# Reading a nanobody's interface with a Nostoc DUF2190 protein

The target was a DUF2190 family protein from Nostoc, possibly a single domain of it, and the binder was a nanobody of 126 residues. All structures and binding effects described here were computed rather than measured.

Target sequence: MAISYQAQSTVAGVQRAPGYLTVTTAGSIAAGAKSVFIYNAGTKNGIVLGANIVPGQGLSWETTGNDTIGAIAYDPTKDAAATATGTTFWISSLS

Starting nanobody: QVQLQESGGGLVAAGGSLRLSCAASGNISSIRLTGWYRQAPGKERELVASILRNGLPLYADSVKGRFTISRDNAKNTVYLAMASLKPEDTAVYYCAAWRGYLGGISLVILSEPDYWGQGTQVTVSS

The two are predicted to dock like this:
Amino acid sequence: MAISYQAQSTVAGVQRAPGYLTVTTAGSIAAGAKSVFIYNAGTKNGIVLGANIVPGQGLSWETTGNDTIGAIAYDPTKDAAATATGTTFWISSLS
Amino acid sequence: QVQLQESGGGLVAAGGSLRLSCAASGNISSIRLTGWYRQAPGKERELVASILRNGLPLYADSVKGRFTISRDNAKNTVYLAMASLKPEDTAVYYCAAWRGYLGGISLVILSEPDYWGQGTQVTVSS
């Protein structure tokens, strides 16, 4: 089961906390994050933005100023050739 | 050329705490990601935690809630605070760093680190 922690927007001046997920099913990180970190913690390939992410590989994005990151699709259940795999991604994000 | 110097390892009883330090020196402006790996005897080296220059951390599931990674940009040092230590945390802990570029949107590909420290032993007695 994936564990999700989401930063909440409250009154003005409250800073957002990082979100953390461990995922084994396909999904997407919504557009608008300031930073994202995706790591393949399993033993098989998975997909991020249509590209293979091999075991022990990851991707991280940072932004500055008013820039934000677009939506990031991920799928730990298959590789880029659509072969079923089954890996685990660790995800951190900051909105 | 970048040098990474670890410190803070040692022997500690189960349930105890340690803080590891990784001081970076040299041509460090291009380093965007710093992290910790560990290797226990007979096991493969595994990622424990990492932190982007902007402070976003990533933790292995096995250490979430017990370990905290942080950075002091003025000292070019990354810390790993380890609490509630268990015998299975016994390992050599290695600092690692990856280069990237500062810009509007920066991408770092986590594969082979660009730099490694020499390692520091952490031993947790039962």

Residues are numbered sequentially along each chain, not by an antibody scheme, and belong to the nanobody unless assigned to the target.

In the starting model, CDR3 ran alongside a target strand, with S106, V108 and L110 forming backbone hydrogen bonds to the target's E62, S60 and G58. CDR2 lay across neighboring strands, where L56 and L58 covered a surface including the target's V36, F37, Y39 and W90. In CDR1, R32 formed a salt bridge with the target's E62, while framework residues D61 and K64 hydrogen-bonded to the target's T22. This design was the first running best.

## 1. V108M and L110F

In simulations of the complex, the V108M/L110F variant was predicted to bind far more favorably than the running best. Both CDR3 positions kept their backbone hydrogen bonds. F110 retained the leucine's contacts with the target's F37, G58 and L59 and also reached its Y39, while S111 gained a hydrogen bond to the target's Q57.

A larger ring plausibly suited this aromatic patch, though the methionine's share could not be separated. Both mutations were carried forward.

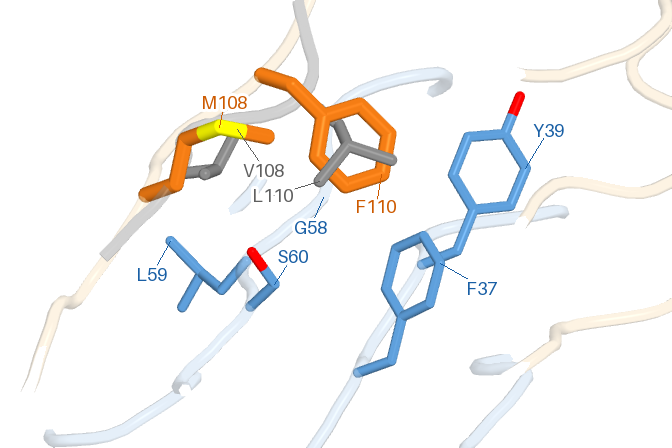
L110F and V108M are shown near the target's F37, Y39 and S60, with old side chains in gray, new ones in orange and target residues in blue. Only one of the repeated predictions is pictured each time, with dashes for its possible hydrogen bonds; the discussion ignores those that don't recur across predictions.

## 2. N54R and Y59L

When N54R and Y59L were introduced into CDR2, predicted binding weakened. R54 lost the asparagine's hydrogen bond to the target's S35, and made a backbone hydrogen bond to the target's E62 without forming a salt bridge. L59 touched the target's Y20, as the tyrosine had. The lost side-chain bond may have mattered, but neither mutation was isolated, and neither was kept.

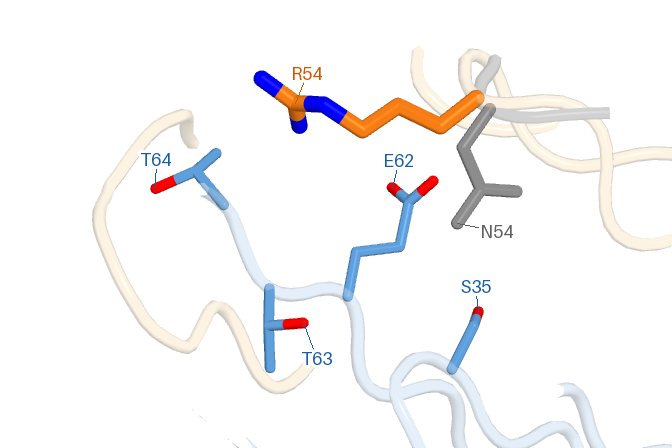
N54R is shown beside the target's S35, E62, T63 and T64.

## 3. L52E and F110I

With L52E and F110I swapped in, the nanobody ended up a weaker predicted binder. In CDR2, E52 hydrogen-bonded to the target's S60 but brought a negative charge close to the target's E62. I110 kept its backbone bond but no longer reached the target's Y39. Charge repulsion and reduced aromatic contact could each have outweighed the gains, which included a salt bridge from R53 to the target's E62. The running best stood.

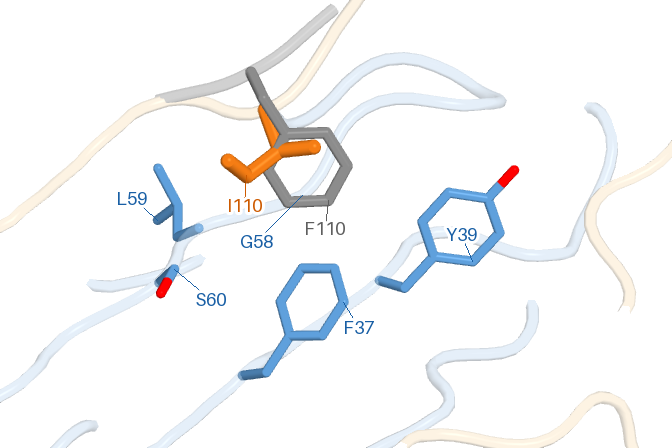
F110I is shown with the target's F37, Y39, G58, L59 and S60.

## 4. P57Y

The P57Y variant was expected to bind much less tightly than the running best. The CDR2 tyrosine preserved the proline's contacts with the target's P18, Y20 and S92, and added a backbone hydrogen bond to that Y20. These contacts did not explain the drop. Proline restricts the backbone, so it may have helped hold the loop in shape, and it was retained.

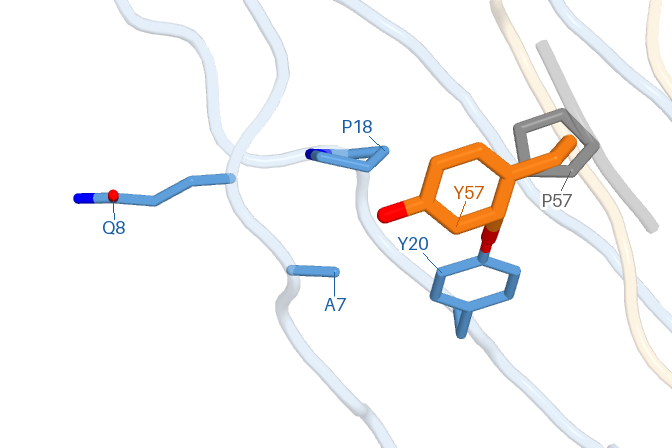
P57Y is shown near the target's A7, Q8, P18 and Y20.

## 5. R32F and L107E

The computed effect of R32F with L107E, judged against the running best, was a large reduction in binding. The variant could not be placed reliably on the target, so its contacts were unknown. Beforehand, R32 had only grazed the target's E62, while L107 in CDR3 had rested against the target's L59 and W61. A charge would probably suit that hydrophobic spot poorly, although R32F may also have contributed. Both were discarded.

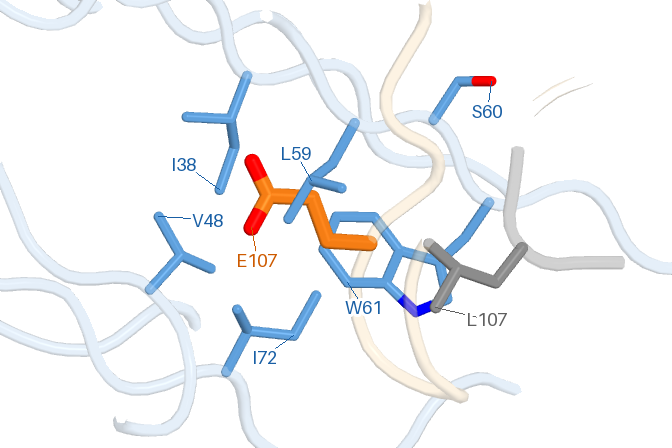
L107E is shown near the target's L59, S60 and W61, with the variant laid onto the earlier design's pose.

## 6. I109P and S111E

The I109P/S111E variant was predicted to bind less favorably than the running best. I109 had lain against the target's Q57 and L59, whereas proline made no lasting contact. E111 lost the serine's hydrogen bond to the target's Q57 and merely brushed its G56. Proline lacks a backbone amide hydrogen and fits strands poorly, so it may have loosened this part of CDR3. Neither mutation was kept.

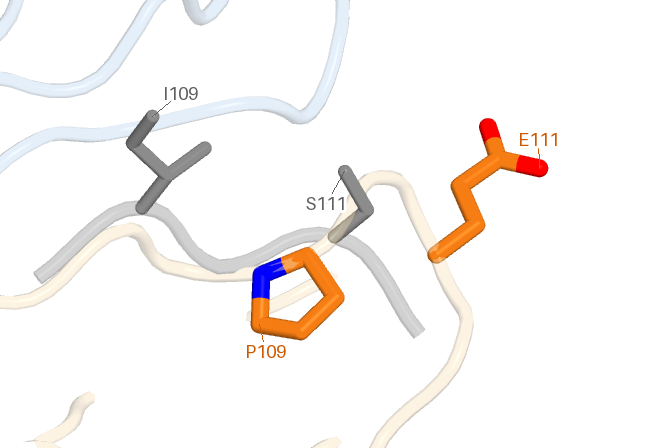
I109P and S111E are shown with the old binder laid onto the new pose and no target residue close enough to draw.

## 7. F110E

When F110E was introduced alone, predicted binding weakened sharply, and no dependable binding arrangement emerged. The phenylalanine had covered the target's F37, Y39, G58 and L59. Glutamate would have to shed water there with no positive partner among those residues, which suggested that the position needed a hydrophobic side chain. F110 stayed.

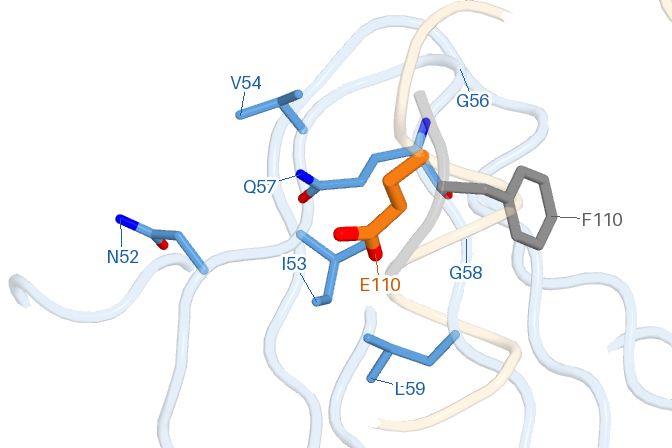
F110E is shown near the target's G56, Q57, G58 and L59, with the variant laid onto the earlier design's pose.

## 8. Y59T

Swapping in Y59T left the nanobody a weaker predicted binder. Threonine traded the tyrosine's packing against the target's Y20 for a backbone hydrogen bond to it. Nearby, P57 lost touch with the target's P18, and D61 stopped packing against the target's W90. The short, polar side chain may have been too small to keep this edge of the interface seated, and it was dropped.

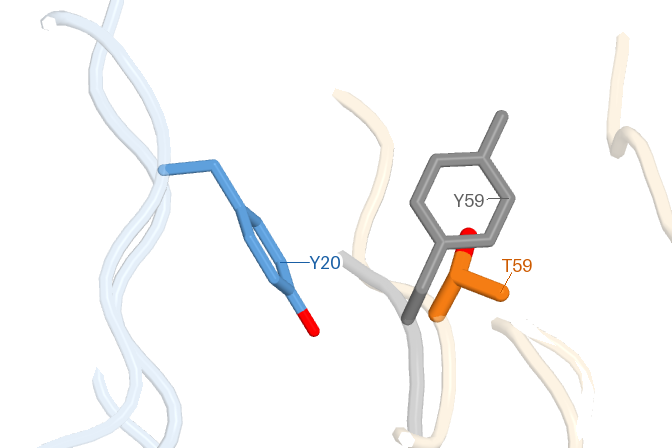
Y59T is shown beside the target's Y20.

## 9. L52G and Y59L

The L52G/Y59L variant was expected to bind more tightly than the running best. L52 had pressed against the target's F37, S60 and E62, and glycine gave up nearly all of that contact. However, R32 now hydrogen-bonded to the target's S60, and L33 also reached that serine. L59 maintained contact with the target's Y20.

Removing the leucine at 52 may have relieved crowding in a largely polar spot. Y59L had also appeared in the unfavorable variant 2, so its own effect remained uncertain. Both mutations joined the running best.

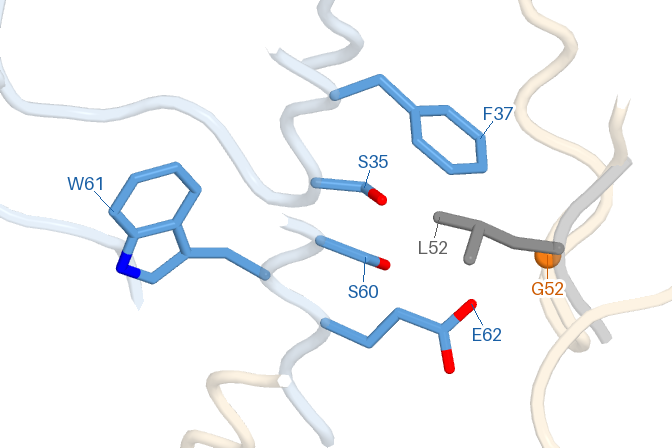
L52G is shown with the target's S35, F37, S60, W61 and E62.

## 10. R32F and L58Y

The predicted effect of R32F with L58Y was a large reduction in binding, and the model found no trustworthy placement. Phenylalanine could not reproduce R32's hydrogen bonding to the target's S60 or its salt bridge with the target's E62. Tyrosine, meanwhile, may have been too bulky where L58 had nestled against the target's F37, Y39 and W90. R32F had now featured in two poor variants, but never alone. The running best was unchanged.

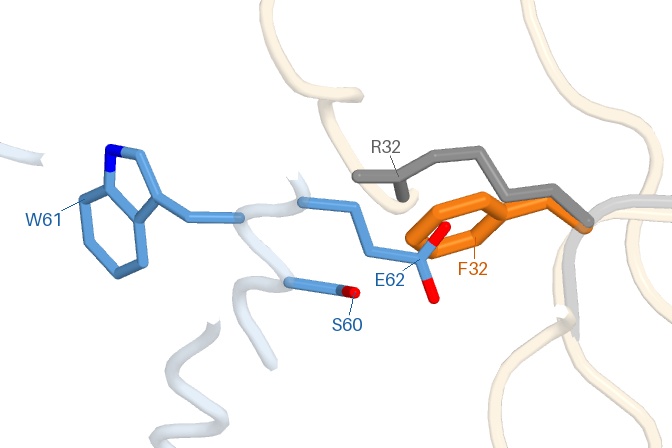
R32F is shown near the target's S60, W61 and E62, with the variant laid onto the earlier design's pose.

## 11. G52N

In simulations, the G52N variant was predicted to bind more favorably than the running best. Where glycine had scarcely met the target, asparagine hydrogen-bonded to the target's S35 and S60 and lay against its F37 and E62. R32 lost its hydrogen bonding to the target's S60, but R53 gained a salt bridge with the target's E62.

A compact, neutral amide appeared to suit this spot, pairing with the serines without glutamate's repulsion or leucine's nonpolar bulk. G52N was carried forward.

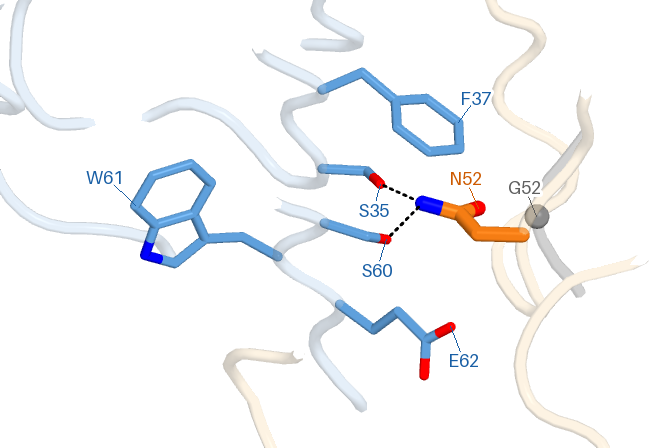
G52N is shown among the target's S35, F37, S60, W61 and E62.

## 12. N52L and M108V

When N52L and M108V restored two starting residues, computed binding weakened greatly. L52 touched the target's F37, S60 and E62 but could not make the asparagine's hydrogen bonds, and R53 lost its hold on the target's E62. V108 kept the same backbone bond as methionine. The visible losses centered on position 52, although a cost from M108V could not be excluded. Neither reversion was kept.

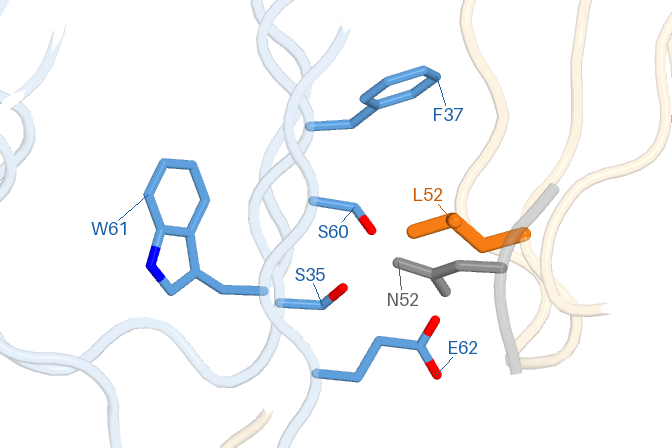
N52L is shown with the target's S35, F37, S60, W61 and E62.

## 13. N52L and I109T

With N52L and I109T swapped in, the nanobody was predicted to be a much weaker binder. Leucine again removed the hydrogen bonds at 52, and R53 again let go of the target's E62. T109 lost the isoleucine's contact with the target's L59 and only skimmed its G56 and Q57. The repeated pattern supported asparagine at 52, though lost hydrophobic contact at 109 may have added to the drop. The running best held.

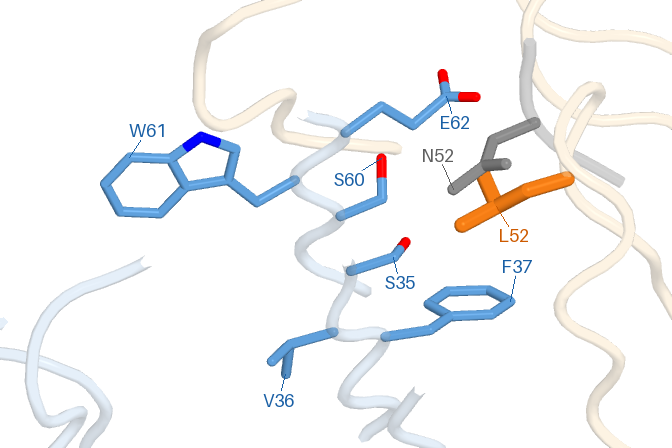
N52L is shown near the target's S35, V36, F37, S60 and E62.

## 14. R53Y and P57A

The R53Y/P57A variant was expected to bind less tightly than the running best. Y53 still touched the target's E62 but lost the salt bridge and backbone hydrogen bond. A57 kept its backbone bond to the target's S92 but no longer reached the target's P18. Lost charge pairing and a more flexible loop were both plausible causes, and both mutations were set aside.

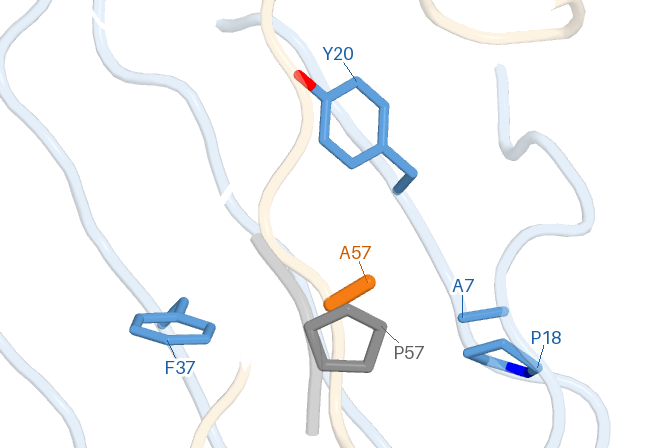
P57A is shown near the target's A7, P18, Y20 and F37.

## 15. S111R

The computed effect of S111R on binding was about neutral. Serine had touched the target's Q57, while arginine extended to the target's V54 and G56 as well and hydrogen-bonded to the backbone of its P55. The cost of ordering a long, flexible side chain may have offset these extra contacts. S111 remained in the running best.

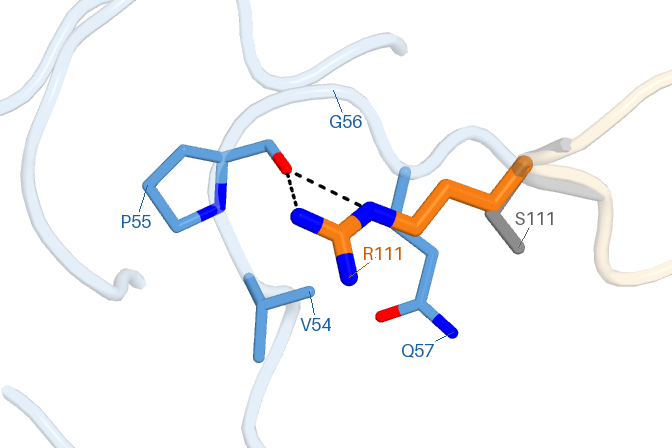
S111R is shown beside the target's V54, P55, G56 and Q57.

## 16. L56V and S106G

The L56V/S106G variant was predicted to bind far less favorably than the running best. The shorter valine lost the leucine's contacts with the target's P18, V36, F37 and S93, while picking up its L94. G106 kept the backbone bond to the target's E62. Poorer coverage of the sheet was a likely cause, though glycine could also have loosened CDR3. Both were dropped.

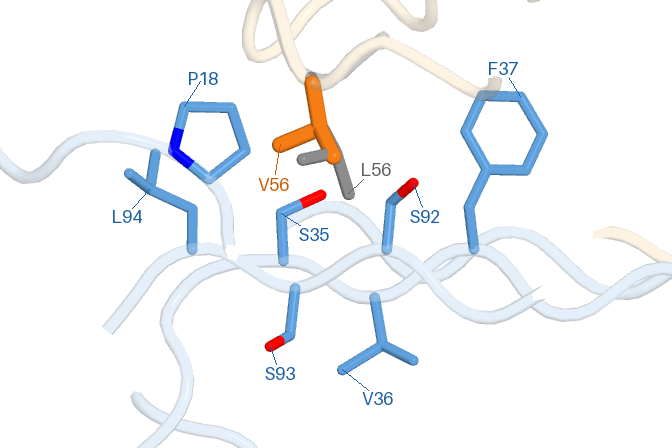
L56V is shown among the target's P18, S35, V36, F37, S92 and L94.

## 17. N52F and L56S

When N52F and L56S were introduced, predicted binding weakened severely, leaving no reliable model of the complex. Phenylalanine would have put a bulky ring where asparagine had bonded to the target's S35 and S60. Serine would have removed most of L56's broad nonpolar contact. Either could account for the result, and neither was kept.

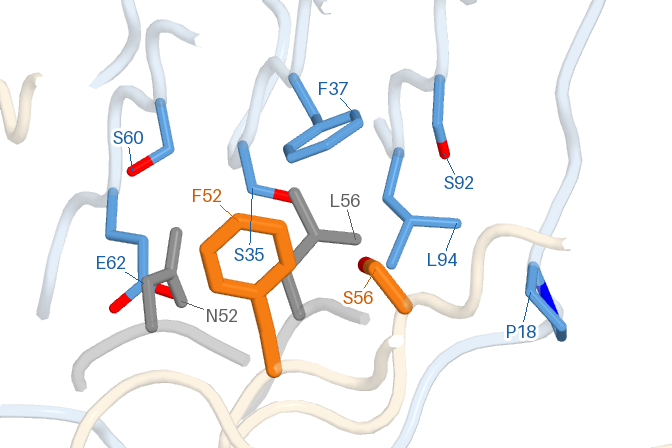
L56S and N52F are shown near the target's P18, S35, F37, S60, E62 and S92.

## 18. L58P and S106A

Swapping in L58P and S106A made the nanobody a far weaker predicted binder. P58 still touched the target's F37 and W90 but exchanged contact with its Y39 for its Y20. N52 also lost contact with the target's F37, while A106 preserved its backbone bond. A second proline next to P57 may have distorted CDR2, though S106A was not tested separately. The running best stood.

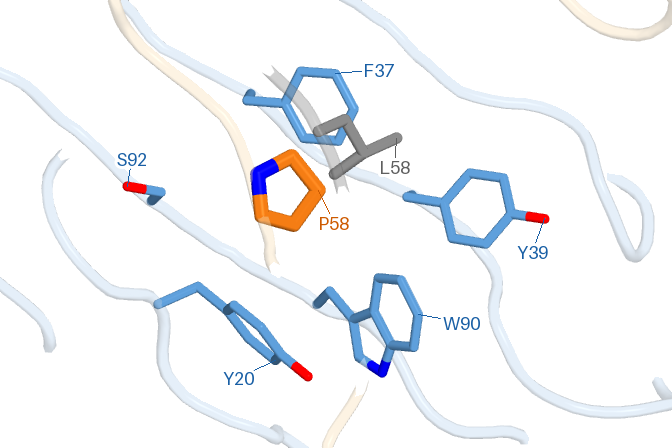
L58P is shown with the target's Y20, F37, Y39, W90 and S92.

## 19. L33F and L107T

The L33F/L107T variant was expected to bind much less tightly than the running best. In CDR1, F33 kept contact with the target's F37 and added its S60. T107 hydrogen-bonded to the target's W61 but lost the leucine's contact with the target's L59. Reduced hydrophobic coverage at 107 would fit variant 5 as well, although the larger ring at 33 might have caused crowding. Neither mutation was kept.

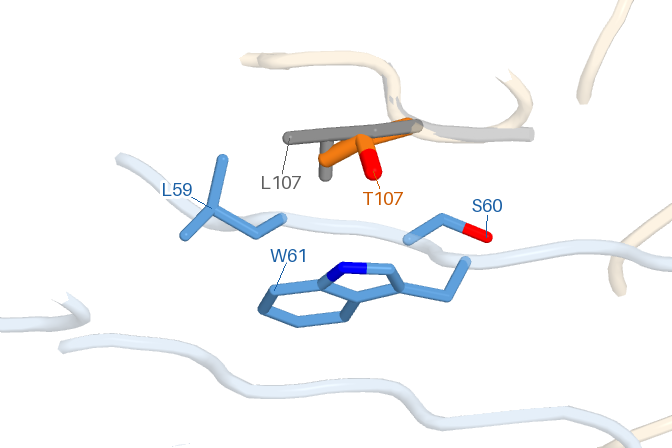
L107T is shown beside the target's L59, S60 and W61.

## What this target wants from a binder

The overall best was variant 11, which carried L52N, Y59L, V108M and L110F. It had a confidently modelled interface and was predicted to bind far better than the starting nanobody.

Final sequence: QVQLQESGGGLVAAGGSLRLSCAASGNISSIRLTGWYRQAPGKERELVASINRNGLPLLADSVKGRFTISRDNAKNTVYLAMASLKPEDTAVYYCAAWRGYLGGISLMIFSEPDYWGQGTQVTVSS

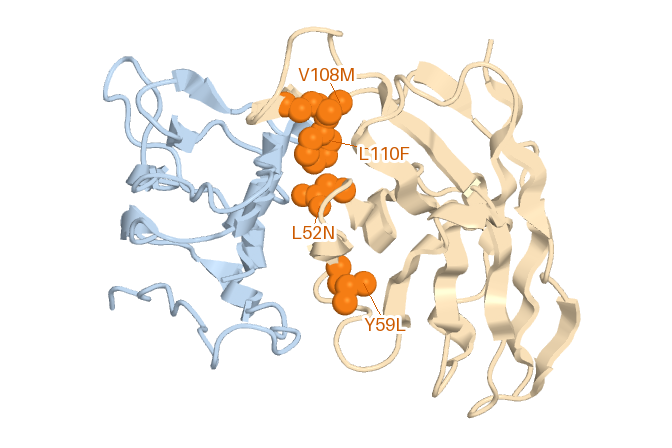
The whole final complex is shown with the target in pale blue, the binder in pale orange and side chains that differ from the start as orange spheres.

The predictions favored a CDR3 paired through its backbone with the target's G58, S60 and E62, with hydrophobic side chains at 107 and 109 against the target's L59 and phenylalanine at 110 against its F37 and Y39. In CDR2, they favored keeping L56, P57 and L58 over the sheet. Position 59 seemed to need enough bulk to meet the target's Y20, while the separate value of M108 remained unresolved.

Around the target's S35, S60 and E62, the predictions favored polar chemistry: asparagine at 52 and 54, with arginines at 32 and 53 facing the glutamate. Single mutations supported N52, P57 and F110 most directly, whereas most other preferences rested on paired changes.

The predictions argued against charge on the hydrophobic patches, acidic or bulky nonpolar residues at 52, shorter side chains at 56, and new prolines at 58 or 109. Extra contacts alone, as at 57 and 111, did not improve predicted binding.